Side-chain swaps in a nanobody against a MafI family immunity protein

The target is a MafI family immunity protein from Bradyrhizobium: MAIDRAVLWRQLKEGLTHLLDSMAPQLAAEDRKLVMEFIDNREFGLALEWLHSVIAEKNLRPSASEASEIQRLAALMHIELP

The starting nanobody, numbered sequentially along its chain: QVQLVESGGGLVQAGGSLRLSCAASGRTDSIVLTGWFRQAPGKEREFVAAIRSNGGITYYADSVKGRFTISRDNAKNTVYLQMNSLKPEDTAVYYCAAFDYDYSGGTRRLHPYWGQGTQVTVSS

Structure prediction before any mutation:
Amino acid sequence: MAIDRAVLWRQLKEGLTHLLDSMAPQLAAEDRKLVMEFIDNREFGLALEWLHSVIAEKNLRPSASEASEIQRLAALMHIELP
Amino acid sequence: QVQLVESGGGLVQAGGSLRLSCAASGRTDSIVLTGWFRQAPGKEREFVAAIRSNGGITYYADSVKGRFTISRDNAKNTVYLQMNSLKPEDTAVYYCAAFDYDYSGGTRRLHPYWGQGTQVTVSS
């Protein structure tokens, strides 16, 4: 089975960018900027892992749709989020 | 199995410079990102700068961009933070952090290692 890499990367970039934009009101500017830079450098896993760690550390409140999107993106990348 | 030791902190007047060092030892070949974070009293720890192990791409917080430079000496397994044009607002404990990947069971997990921190105090 072959997953089209271009399709996967587009799904990851679009999903992560949308998630980041949606959560931006809760994020410090420096956290948002670092996650954005990871996305721009195709470090999609680091982007999600960093965002998740900020949510936990700073007690942020993602919406139900944001939480669902985090888990969907983690599954696409085979990432465990603690 | 990664140990990080920071050095180079101290007291400096505004406008001055310091260079922080972060020496890594142990199993360092799986580290993907090394960086600096800082925490001032009563504030949350914040990102300062990071450098990729692969390719050397660097990242900076806006508050330090143009003043701080992160670099890596692979032979010494050491990451540096050159801090120029220091301001009182830069006063904080500076922590080195290194991050590696663990691939267990087809999933990956990002694992951080932290140093004990070094105090930087910038007087006006």

All structures and effects described here come from computation, and none has been measured.

The first variant is R52N/Y59F, both in the binder's CDR2. R52 forms a salt bridge with target E43, while Y59 lies against target L34, E37 and F38. The modelled interaction gets weaker, and the variant cannot be placed reliably on the target. Asparagine lacks arginine's charge and phenylalanine lacks tyrosine's hydroxyl, so either loss could be responsible.

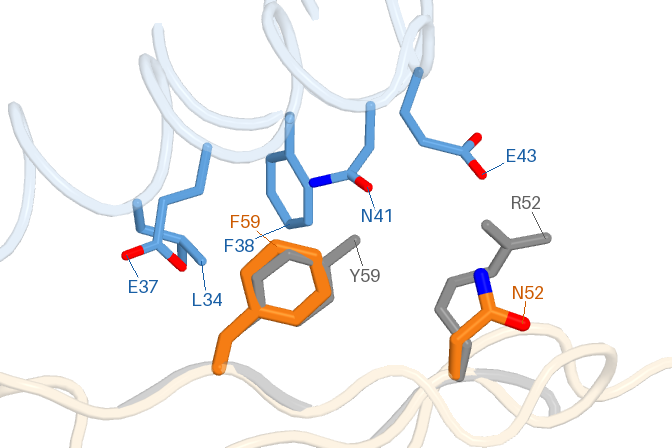
R52N/Y59F laid onto the earlier pose near target L34, E37, F38, N41 and E43, with old side chains gray, new ones orange and target residues blue. Dashes in these pictures mark polar contacts in a single prediction; the description keeps to bonds found in a majority of the models.

I57F changes a CDR2 isoleucine that only brushes target N41. Again the modelled interaction is weaker, with no dependable pose. A rigid aromatic ring may be too bulky here, though so light a contact offers little evidence.

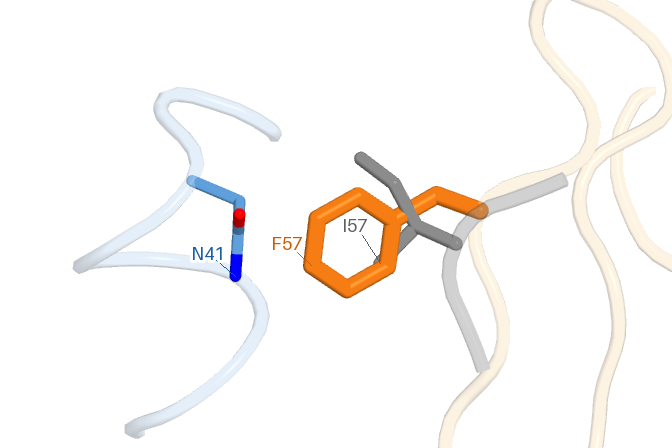
I57F beside target N41.

G106R/P112D makes two swaps in CDR3, where G106 grazes target H78 and P112 has no lasting contact with the target. The modelled interaction gets stronger, and this becomes the best design so far. R106 still only grazes H78 and D112 stays out of contact, so the contacts do not explain the gain. Replacing glycine and proline could alter the loop's preferred shape, but neither swap can be credited alone.

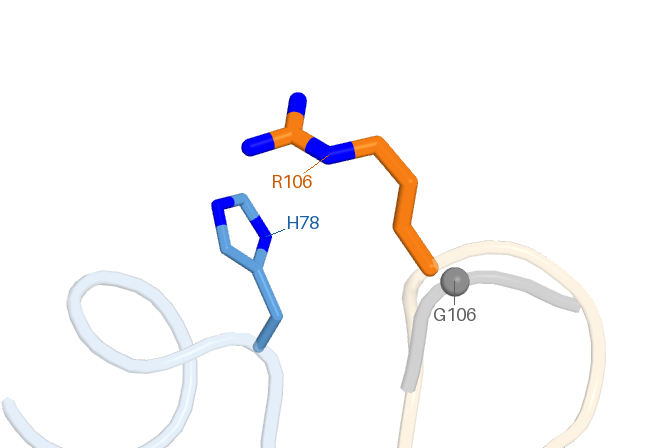
G106R beside target H78.

D102Y replaces a CDR3 aspartate that does not engage the target. The modelled interaction stays about the same, and the swap is not kept. Tyrosine finds no partner either, and a large ring presumably adds little without a surface to cover.

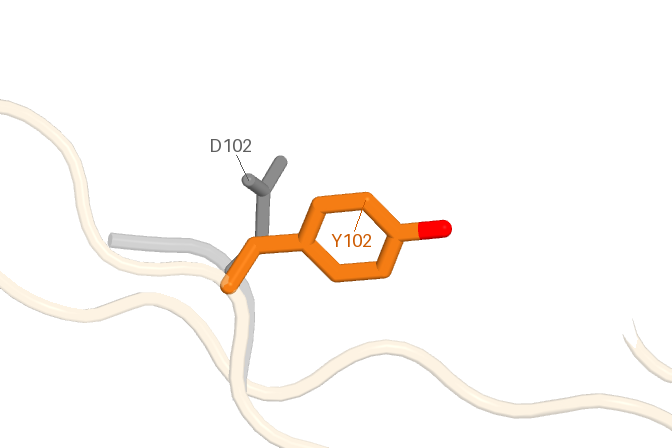
D102Y, with no target residue close enough to draw.

R108H alters a well-connected CDR3 residue. R108 makes a salt bridge with target E49, rests against I79, and hydrogen-bonds through its backbone to the backbones of H78 and E80. The modelled interaction becomes much weaker, leaving no trustworthy pose. Histidine is shorter and mostly uncharged, so it probably cannot reproduce arginine's fit, and the backbone pairing may depend on that fit.

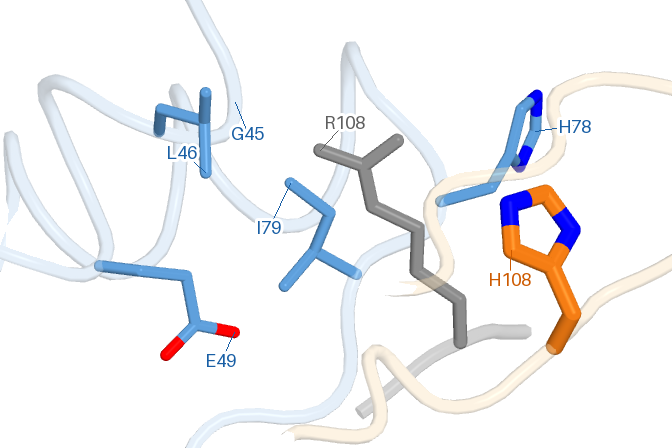
R108H among target G45, L46, E49, H78 and I79.

R109I/L110F changes the next two binder positions. R109 lies along target E80 and pairs with its charge, while L110 nestles against target L46 and E49. This variant's modelled interaction is far weaker, and its placement is uncertain. Isoleucine cannot form the salt bridge and phenylalanine may crowd the space that leucine fills, but the two effects cannot be separated.

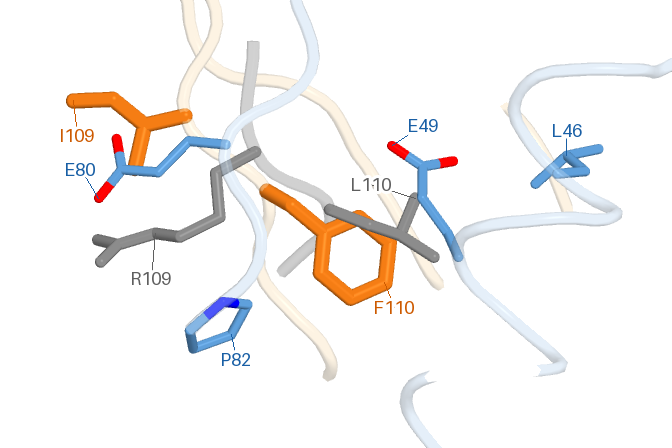
R109I/L110F laid onto the earlier pose near target L46, E49, E80 and P82.

R52I/Y101L spans CDR2 and CDR3. In the best design so far, R52 touches target L46 as well as bridging to E43, and Y101 skims target L46 and E49. The modelled interaction weakens sharply, with no reliable arrangement of the two proteins. Both swaps put purely hydrophobic side chains near glutamates, plausibly a poor trade for groups that can bond to them.

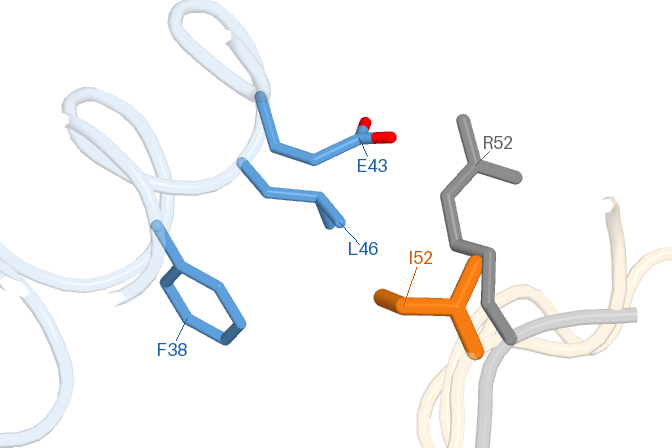
R52I near target F38, E43 and L46.

G55S adds a small side chain at a CDR2 position with no regular target contact. The result is a stronger modelled interaction, and the swap is carried forward with G106R/P112D. S55 makes no contact of its own, and binder R52 loses its touch on target L46. Serine might steady the loop, but the contacts do not account for the improvement.

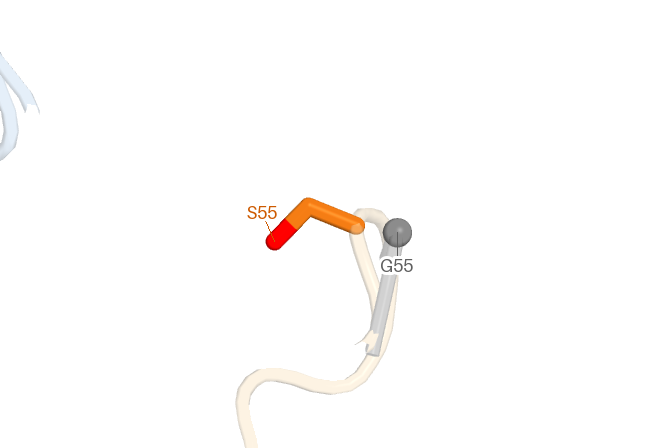
G55S, with no target residue close enough to draw.

T107S removes a methyl group from a CDR3 residue that sits against target H78. The modelled interaction is essentially unchanged, so threonine stays. S107 makes only glancing contact with target H78 and E80, which suggests that close packing here is not essential.

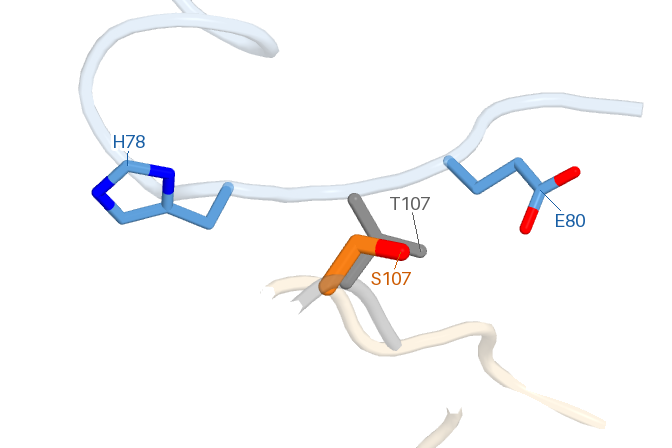
T107S beside target H78 and E80.

D29S takes a negative charge out of CDR1, at a position that does not hold on to the target. It makes no real difference to the modelled interaction and is set aside. Serine is equally out of contact, so this position probably contributes little.

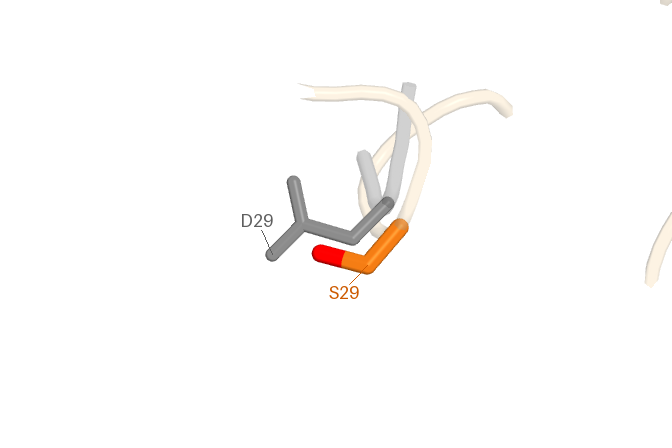
D29S, with no target residue close enough to draw.

Y59E/F99M replaces two aromatic binder residues: Y59, over target L34, E37 and F38, and CDR3's F99, against target W50. A much weaker modelled interaction follows, without a credible pose. Glutamate would bring a negative charge next to E37 and a hydrophobic patch, while methionine gives up ring-to-ring contact with W50. Either could be costly.

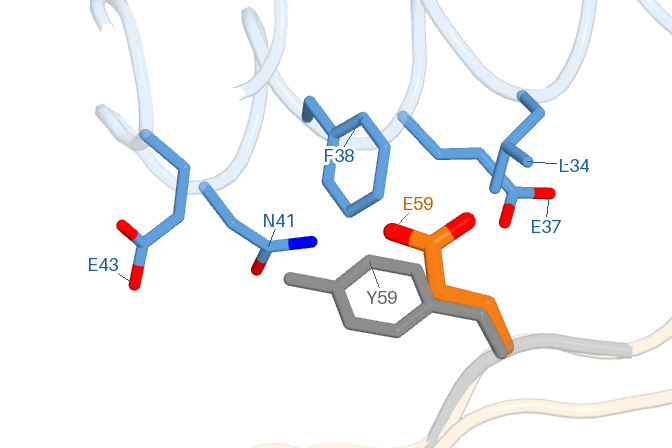
Y59E laid onto the earlier pose near target L34, E37, F38, N41 and E43.

Y59N changes only the tyrosine covering target L34, E37 and F38. The modelled interaction is again far weaker, and no pose can be trusted. This isolates position 59 as important. Asparagine can hydrogen-bond, but it probably lacks the reach and broad nonpolar face needed to cover this patch.

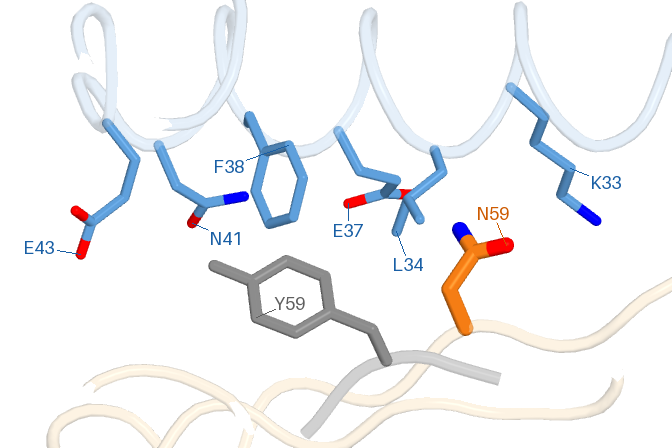
Y59N among target K33, L34, E37, F38, N41 and E43.

Y101R/R106I falls within CDR3. In the best design so far, Y101 hydrogen-bonds to target E49, and R106 lightly touches target H78. The modelled interaction gets much weaker, with the binder's position left unresolved. Arginine might seem a natural partner for E49, but its geometry differs from tyrosine's. Isoleucine's branched side chain could also strain the loop at 106, so the cause remains open.

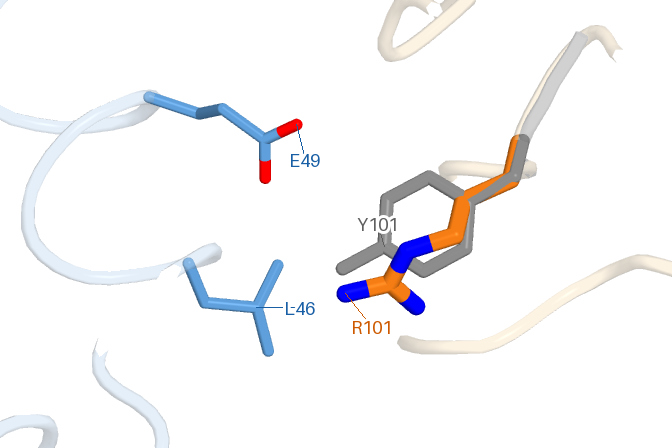
Y101R laid onto the earlier pose near target L46 and E49.

Y59G/Y101L removes both the ring over target L34, E37 and F38 and the hydroxyl bonded to target E49. Here the modelled interaction weakens greatly, and no convincing pose emerges. Given Y59N, losing the side chain at 59 could be explanation enough, so this says little about leucine at 101.

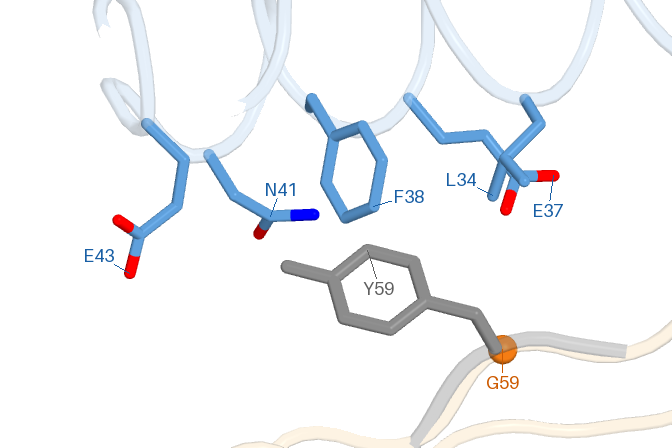
Y59G laid onto the earlier pose near target L34, E37, F38, N41 and E43.

D100S replaces a CDR3 aspartate that has no persistent target contact. The modelled interaction grows stronger, and the swap joins the best design so far. S100 does not engage the target either, but binder L33 now meets target F38, while a salt bridge between binder K65 and target E37 disappears. A subtle repositioning may improve the hydrophobic fit. Removing a negative charge near an acidic surface could also help, although doing so at 29 and 102 brought no gain.

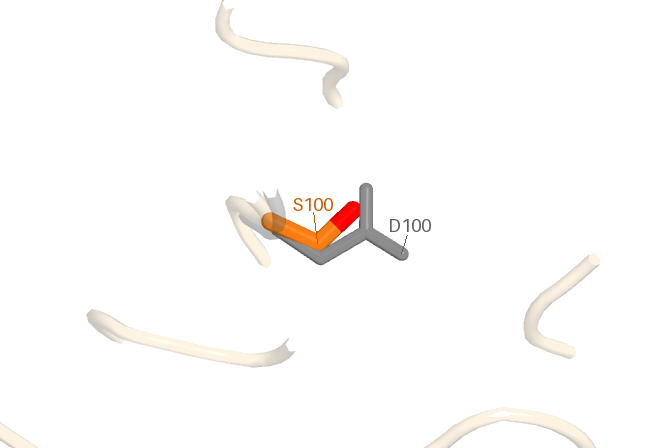
D100S, with no target residue close enough to draw.

D29S/H111F pairs the earlier CDR1 swap with one in CDR3, and neither original residue keeps contact with the target. The modelled interaction comes out far weaker. The new side chains also stay out of contact, yet binder Y60 loses its backbone hydrogen bond to target K33, Y101 its hydrogen bond to E49, and R109 its salt bridge with E80. Binder R52 regains contact with target L46. Since D29S was neutral in an earlier design, H111F is the likelier cause, perhaps by reshaping CDR3.

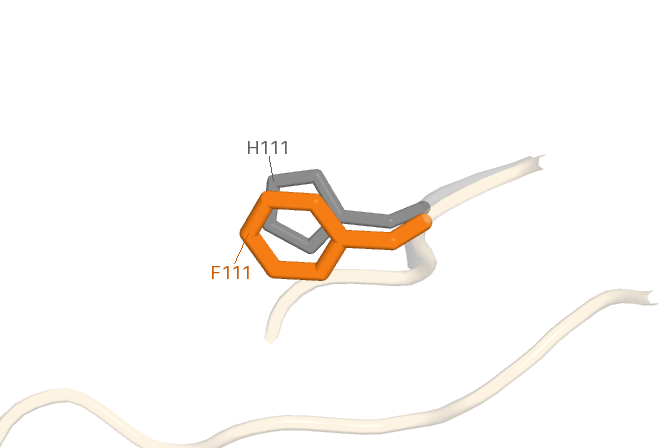
H111F, with no target residue close enough to draw.

I57S/L110K changes binder I57, now resting against target N41, and binder L110, which meets target L46 and E49. The modelled interaction gets much weaker, and the variant has no well-defined placement. Serine offers less surface for packing, while lysine could pair with E49 but would put a charge beside hydrophobic L46. The loss cannot be assigned to either swap alone.

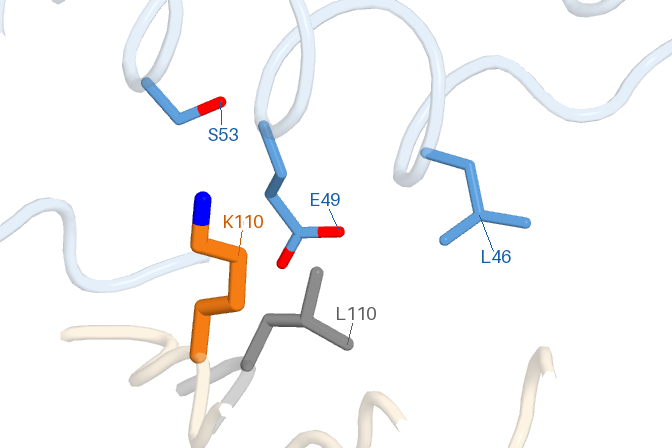
L110K laid onto the earlier pose near target L46, E49 and S53.

The best design overall carries G55S/D100S/G106R/P112D, and its modelled interaction is much stronger than that of the starting nanobody: QVQLVESGGGLVQAGGSLRLSCAASGRTDSIVLTGWFRQAPGKEREFVAAIRSNSGITYYADSVKGRFTISRDNAKNTVYLQMNSLKPEDTAVYYCAAFSYDYSGRTRRLHDYWGQGTQVTVSS

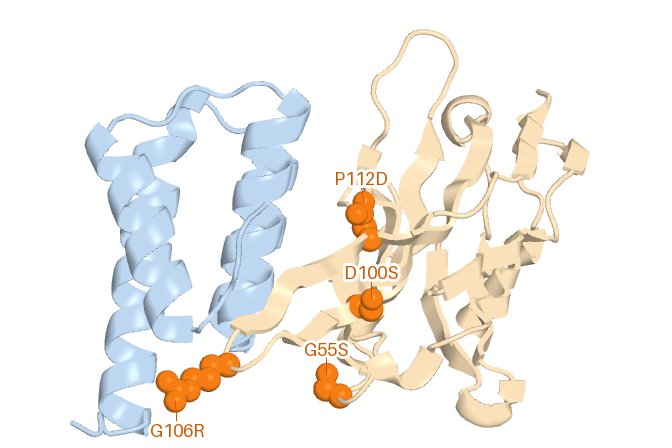
The final complex, with the target pale blue, the binder pale orange and the side chains that differ from the start shown as orange spheres.

The predictions favor a binder that covers this target's helical hydrophobic patches and meets the surrounding glutamates with charged or hydrogen-bonding groups. Binder Y59 has the clearest support: its ring covers target L34, E37 and F38, and in the final model it also hydrogen-bonds to N41. Binder L33 meets target F38 and W50, F47 meets L34, and F37 and F99 lie against W50. Aliphatic side chains appear to suit binder positions 57, by target N41, and 110, by target L46.

The predictions also favor keeping R108, whose backbone pairs with target H78 and E80 while it rests against I79, although its early salt bridge with E49 is absent from the final model. Binder R52, R109 and R45 pair with target E43, E80 and E57 respectively, binder D62 pairs with target K33, and binder Y101 hydrogen-bonds to target E49. The evidence for positions 52, 99, 101, 109 and 110 comes from combined swaps, and L33 and the framework contacts are untested.

The swaps to avoid, on these predictions, are those that put a small or acidic residue at 59, histidine at 108, or phenylalanine at 57 and probably 111, along with those that strip charged or polar partners from the target's glutamates. The predicted gains come from loop positions with little or no direct contact, including serines at 55 and 100, while the main contacting side chains stay in place.